The binder covers a mostly helical surface on an Fe/B12 periplasmic-binding domain-containing protein from Chroogloeocystis siderophila. The patch is largely aromatic and aliphatic, with charged residues along one side. All structures here are computed, and each outcome is a prediction rather than a measured affinity.

Target sequence: MGKTCVPLNPQRVVTIDPFSLENVLAFGIQPVGVAASSDWLEDRDYLRDSLLNIETVGDFTQPSLEKILTLKPDLILGLTEDKKIYSQLMQIAPTILFDFASSGQWKDILMHNAETLGMTDVANQLMMAYSEALLKVE

Starting binder, a 66-residue minibinder: MDPFIMLIRIALRPNGLDDEDNGELTEEDKKFVRSIMRLSSKGIPISEERRKKLLKILKKIVKEEQ

Backbone model:
């Protein structure tokens, strides 16, 4: 669920799910808004500390459309669990919702996020470094 | 945060790093991985010894998924 044409170099990304948040950070992108509760971020202080000048826009189960709108995003990333609000999100900005399967699918989501963000070269380099590092460790 | 360390977190997430009844990670391994992520989030360099230990934990998990 994400057939909308998106900008090639998004400048103001809002993430409304944990996988999109983690992927954009791995690509060196700072989101302008994150749907995550303060409790969720406190339990994950390494993620909170990696975020610069962040605005929380509700939590992953109940993203705040009002707060998302005020941030003027040019791209919203989420999961198909948010499909009930897809049309409302699209009124704010181009929105891509990824269909995430459980364990073992992280590589597919990473590459799909990279394609959406125009970051496939960065993602390919990270995956090459990952594979090489695993081969070398004894 | 070092992008490579973030990628390792992403790879380990399905194995119970955060919310974890069904994961293969031991409590000692989770504690170690979290400590590395905290150092990285503060911009503190990760020693080669710690990097190797992190990768051994990951390789153990990847091997068991094969």
């Amino acid at each position: 669920m994400g057939k909308t044409c998106v900008p090639l170099n998004p400048q103001r990304v809002v993430t409304i799910d944990p996988f999109s948040l983690e992927n954009v950070l791995a690509f060196g992108i700072q989101p302008v808004g994150v749907a995550a509760s303060s409790d969720w971020l406190e339990d994950r202080d390494y993620l909170r500390d990696s975020l610069l000048n962040i605005e929380t826009v509700g939590d992953f189960t109940q993203p705040s459309l009002e707060k998302i709108l005020t941030l003027k995003p040019d791209l919203i990333l989420g999961l198909t669990e948010d499909k009930k609000i897809y049309s409302q999100l699209m009124q704010i900005a181009p929105t891509i919702l990824f269909d995430f399967a459980s364990s073992g699918q992280w590589k597919d989501i990473l590459m799909h996020n990279a394609e959406t963000l125009g970051m496939t070269d960065v993602a390919n380099q990270l995956m090459m470094a990952y594979s090489e590092a695993l081969l070398k460790v004894e | 945060m070092d992008p490579f360390i973030m990628l390792i977190r992403i790879a380990l997430r399905p194995n119970g790093l955060d919310d974890e009844d069904n994961g293969e990670l031991t409590e000692e391994d989770k504690k170690f991985v979290r400590s590395i992520m905290r150092l990285s989030s503060k911009g503190i360099p990760i020693s080669e010894e710690r990097r190797k230990k992190l990768l051994k934990i990951l390789k153990k998990i990847v091997k068991e998924e094969q």

The binder's first helix lays L7, I10 and A11 against a hydrophobic area around target W106 and Y130, while its R9 and R13 pair with target E22. The second helix meets target D45 and Y46, and the third lies along target A133, L134 and V137. Each round alters the incumbent, meaning the best binder so far, and is judged against it.

### Round 1: R13→A

With R13→A, predicted binding is much weaker. The arginine, in the first helix, rests against target F19 and forms a salt bridge with target E22. Alanine touches target P18 and E22 but supplies neither the charge nor the reach to F19, and the whole binder shifts. The long, positive side chain probably helps fix the helix in place, and R13 stays.

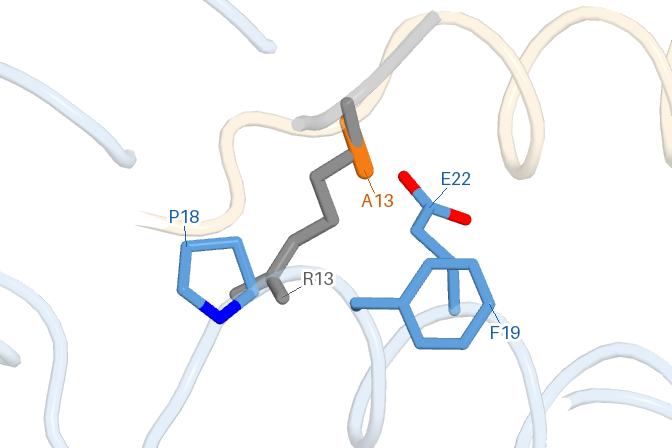
R13→A near target P18, F19 and E22, with the old binder laid onto the new pose, the old side chain gray, the new one orange and target residues blue. Each close-up shows one of several predicted models, with close polar atoms joined by dashes; only those that persist from model to model count as bonds in the text.

### Round 2: P14→A

Predicted affinity rises with P14→A. Proline at this spot in the first helix only grazes target W106, whereas alanine settles against the ring. Alanine also restores a backbone NH and suits a helix better, which may contribute. The gain comes despite the loss of two salt bridges, binder R9 to target E22 and binder D18 to target R44. This variant becomes the incumbent.

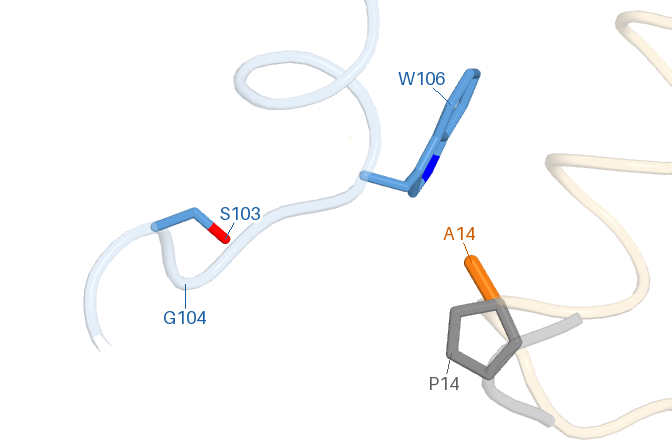
P14→A beside target S103, G104 and W106.

### Round 3: K59→R

K59→R leaves predicted binding about the same. The lysine, in the third helix, leans on target L134 and V137 and hydrogen-bonds to the backbone of both. Arginine keeps the charge, both nonpolar contacts and the bond to L134, while binder V62 picks up L134 too. The exchange looks even, and it is not kept.

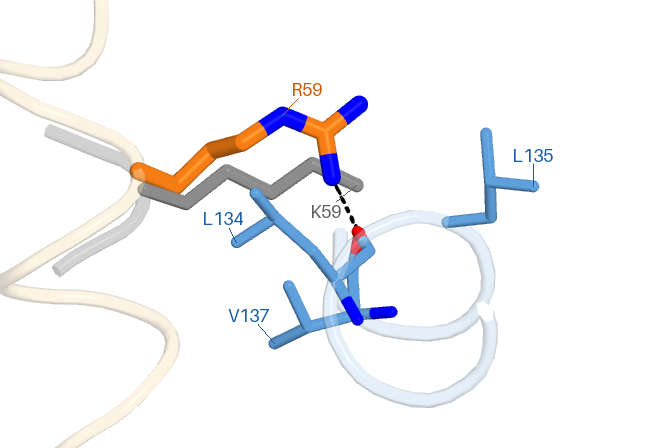
K59→R with target L134, L135 and V137.

### Round 4: L7→P and R9→K

Together, L7→P and R9→K rank far worse, and the binder can no longer be placed with confidence. In the incumbent, L7 nestles among target W106, L110, L126, M127 and Y130, and R9 lies against target Y46. Proline is the likelier culprit, since it would both remove that leucine and disturb the first helix, but the pair does not isolate it. Both are dropped.

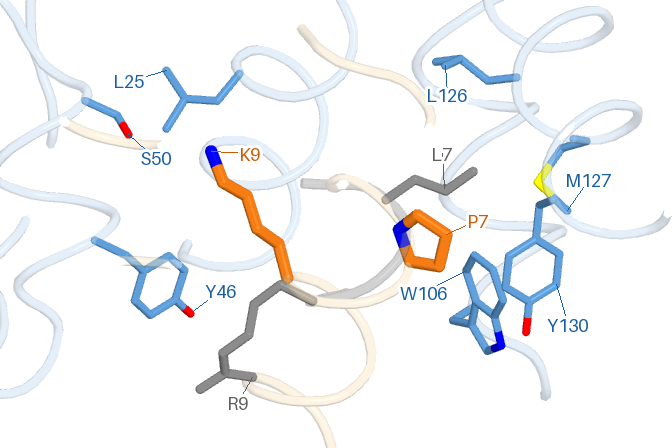
L7→P and R9→K laid onto the earlier design's pose, near target Y46, W106, L126, M127 and Y130.

### Round 5: K59→A

The predicted effect of K59→A is roughly neutral. Alanine gives up the hydrogen bonds to the target backbone at L134 and V137 and only brushes those residues, and binder L55 loses V137 as well. The lysine's interactions apparently add little, perhaps because water is an equally good partner for its amine. The incumbent stands.

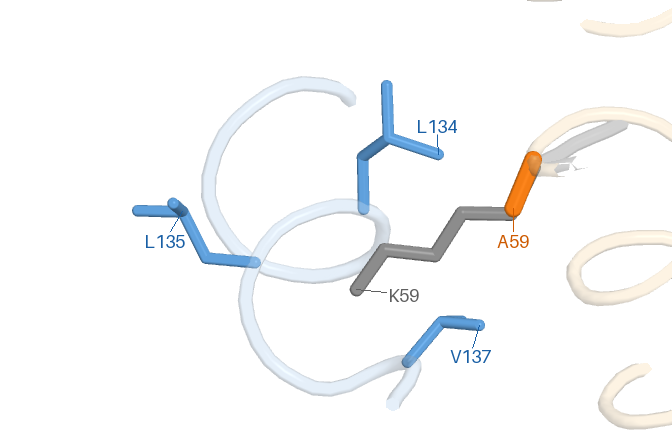
K59→A next to target L134, L135 and V137.

### Round 6: L7→I and A11→V

Predicted affinity falls sharply with L7→I and A11→V. Isoleucine still meets target W106, L126 and Y130 but misses L110 and M127, while valine touches W106 and Y130 just as alanine does. Both new side chains branch at the beta carbon, putting bulk close to the backbone of the first helix. That may spoil a snug fit, though either could be responsible, and neither is kept.

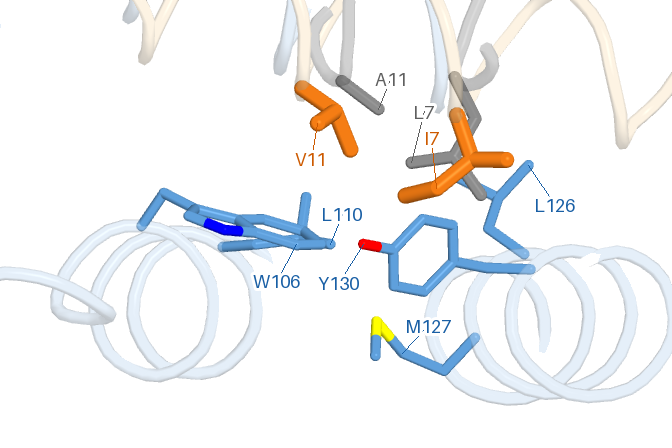
L7→I and A11→V among target W106, L110, L126, M127 and Y130.

### Round 7: F4→H and M6→L

The combination of F4→H and M6→L is expected to help. At position 4, phenylalanine's contacts with target A129 and Y130 give way to histidine against target L126. At position 6, methionine spans target E22, A26 and Y46, whereas leucine concentrates on L25 and A26, a plausible match for a compact hydrophobic side chain. Binder P3 also reaches target A26, and binder D18 regains its salt bridge with target R44. The credit cannot be divided, and both substitutions enter the incumbent.

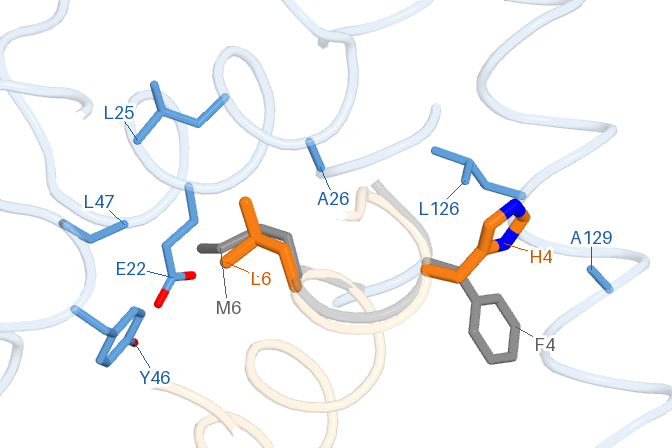
F4→H and M6→L with target E22, L25, A26, Y46, L126 and A129.

### Round 8: K56→R and L58→R

Making K56→R and L58→R gives far weaker predicted binding, with no reliable placement of the binder. Beforehand, K56 rests on target V137 and L58 sits against target Y130 and L134. Lysine to arginine is conservative, whereas replacing the leucine brings a charge to a hydrophobic contact and could unsettle the third helix. That makes L58→R the stronger suspect, although it is not tested alone. The pair is discarded.

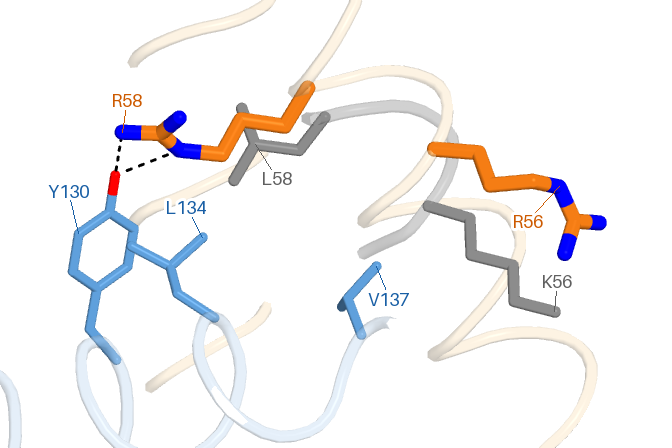
K56→R and L58→R near target Y130, L134 and V137.

### Round 9: R9→Y

R9→Y ranks better. The arginine contacts and hydrogen-bonds to target Y46, but its positive charge sits close to that of target R44. Tyrosine preserves both interactions with Y46 using a neutral side chain, so relief of repulsion is a reasonable explanation. Elsewhere, binder A14 gains target F19 and binder R38 gains Y46. Y9 is carried forward.

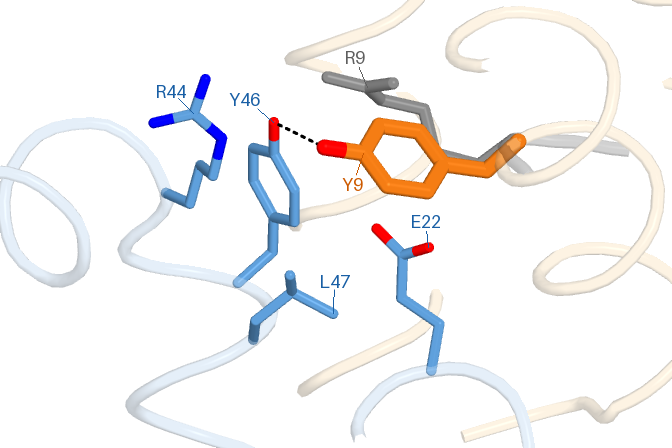
R9→Y beside target E22, R44, Y46 and L47.

### Round 10: R34→E

Predicted affinity hardly moves with R34→E. This second-helix position just skims target Y46 with either side chain, which would explain why reversing its charge matters so little. A new hydrogen bond from the backbone of binder A14 to target S103 brings no evident benefit. The incumbent keeps R34.

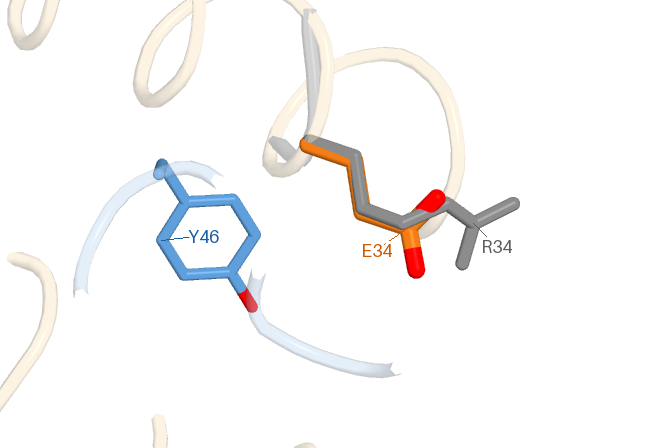
R34→E near target Y46.

### Round 11: P3→W

P3→W is expected to hurt. Proline, at the start of the first helix, touches target A26 and L126. Tryptophan keeps both and extends to target F27, G28 and V122, so the added contacts do not explain the decline. The large ring may fit awkwardly, or proline may be useful for starting the helix. P3 remains.

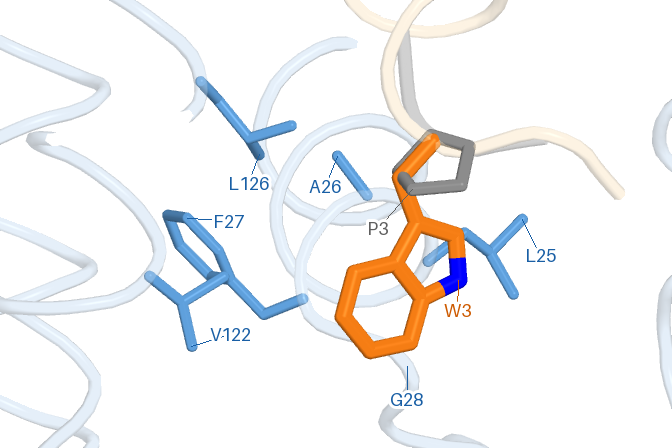
P3→W with target A26, F27, G28, V122 and L126.

### Round 12: A11→L and K52→E

For A11→L with K52→E, the predicted effect is strongly negative. Leucine meets the same target rings as alanine, W106 and Y130, but binder L7 loses W106 and M127, and binder I10 loses target F19. Glutamate, in the third helix, makes fuller contact with target V137 than the lysine does. The pattern suggests that extra bulk at position 11 pries its neighbors away, though the charge reversal could contribute. Neither is retained.

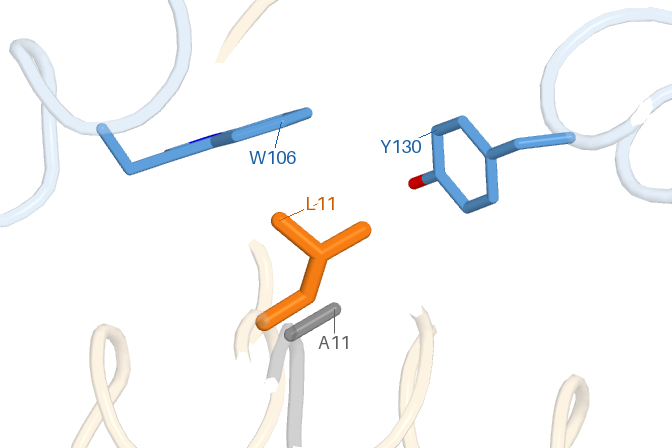
A11→L against target W106 and Y130.

### Round 13: K59→E

K59→E ranks about level with the incumbent. Glutamate still touches target V137, but it cannot donate lysine's hydrogen bonds to the target backbone, and both it and binder L58 lose contact with target L134. With arginine, alanine and glutamate all tolerated, position 59 seems to care little about size or charge. Lysine stays.

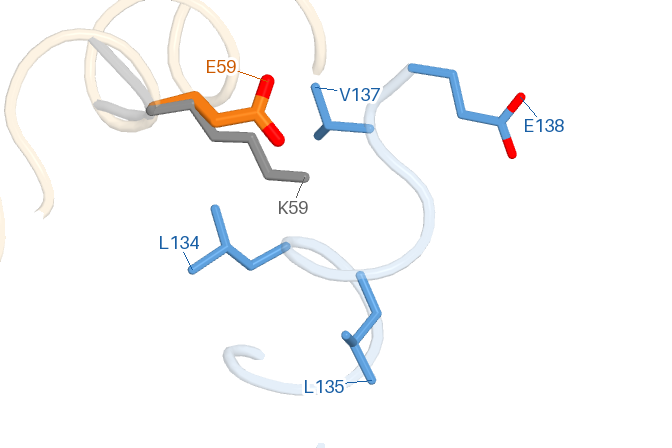
K59→E alongside target L134, L135, V137 and E138.

### Round 14: A14→V

With A14→V, predicted binding is essentially unchanged. Valine touches target F19 and W106, as alanine does, while binder L7 loses target L110 and Y130 and binder I10 loses F19. There seems to be room for a slightly larger side chain here, but no net reward for it, so A14 is retained.

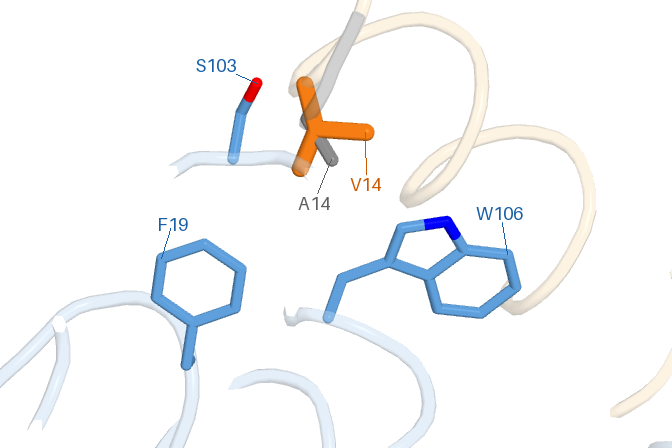
A14→V near target F19, S103 and W106.

### Round 15: K56→Q

K56→Q is expected to make little difference. Glutamine lies against target V137 just as lysine does. That contact presumably uses the carbon portion of the side chain and has no need of a positive tip. The incumbent is unchanged.

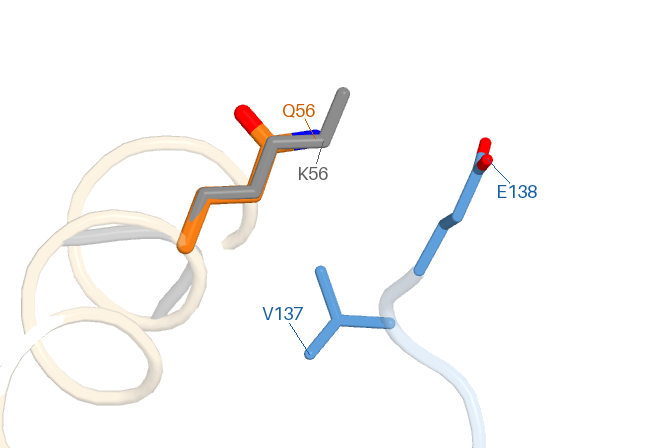
K56→Q beside target V137 and E138.

### Round 16: P3→Y and A11→L

Predicted affinity drops steeply with P3→Y and A11→L, and no dependable bound arrangement emerges. In the incumbent, P3 sits against target A26 and L126, and A11 against target W106 and Y130. Both substitutions add bulk where rounds 11 and 12 already hint that it is unwelcome. Their separate effects are unknown, and both are dropped.

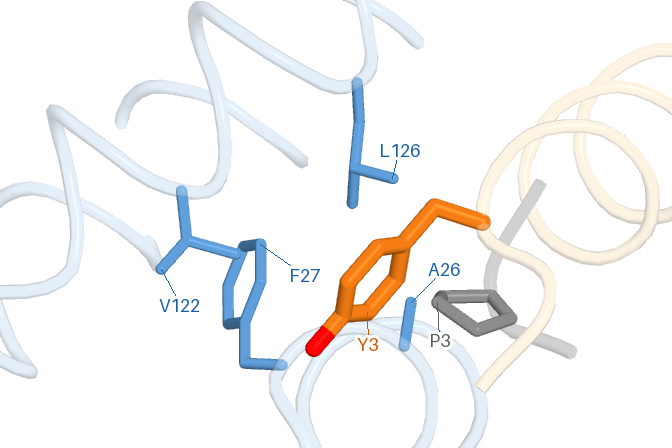
P3→Y laid onto the earlier design's pose, near target A26, F27, V122 and L126.

### Round 17: L6→N and Q66→A

L6→N together with Q66→A ranks worse. Asparagine holds on to target A26 but loses L25, and binder P3 slips off A26 while binder I10 and A14 leave target F19. The terminal residue goes from no consistent contact to a faint one with target S131. A polar amide on the nonpolar L25 and A26 patch is the more plausible cause, though it is not isolated. The incumbent stays.

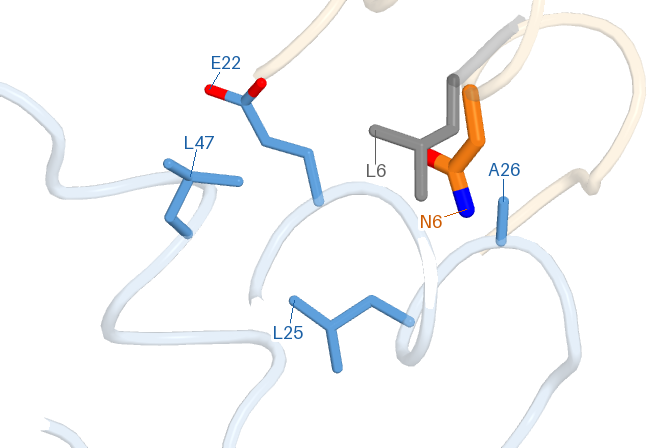
L6→N with target E22, L25, A26 and L47.

### Round 18: K56→M

The predicted effect of K56→M is negligible. Methionine keeps lysine's contact with target V137 and adds nothing new. As with glutamine, a long side chain seems to serve whatever its polarity, and K56 is kept.

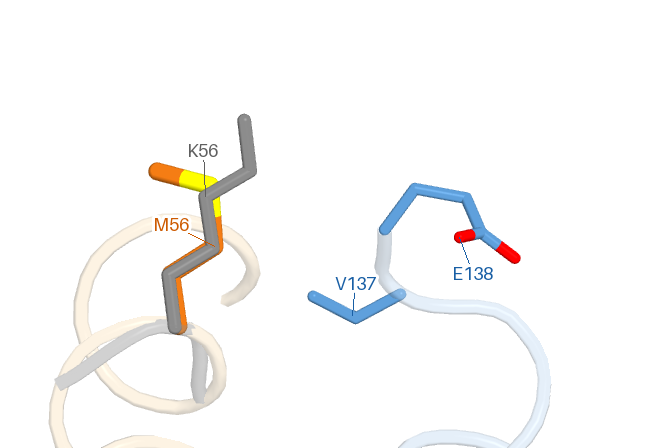
K56→M next to target V137 and E138.

### The overall best and what the target wants

The best design is the incumbent from round 9, carrying F4→H, M6→L, R9→Y and P14→A. It ranks far better than the starting binder, and its interface is predicted with confidence.

Final binder: MDPHILLIYIALRANGLDDEDNGELTEEDKKFVRSIMRLSSKGIPISEERRKKLLKILKKIVKEEQ

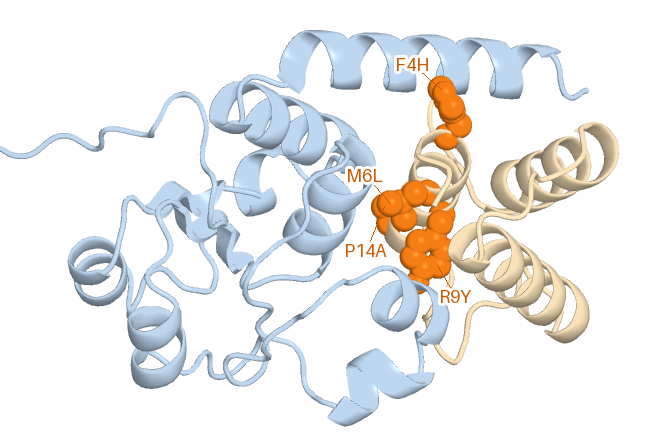
The whole final complex, with the target pale blue, the binder pale orange and the side chains that differ from the start as orange spheres.

The predictions favor a first helix that fits closely against target W106 and Y130, with leucine at binder position 7, alanine at 11, and alanine or valine at 14. Binder I10 shares this surface but is never varied. Nearer the start of the helix, they favor keeping P3 and combining H4 with a hydrophobic L6 against target L25 and A26. The third helix probably needs a nonpolar residue at 58 for target Y130 and L134. The evidence for positions 4, 6, 7, 11 and 58 comes only from paired substitutions.

On the charged side, the predictions favor R13 for target E22 and F19, and a neutral tyrosine at position 9 for target Y46. Binder positions 34, 56 and 59 tolerate every single substitution tried.

The things to avoid appear to be proline within the first helix, bulky side chains at 3 or 11, polar or charged groups at 6 or 58, and a positive charge at 9 beside target R44.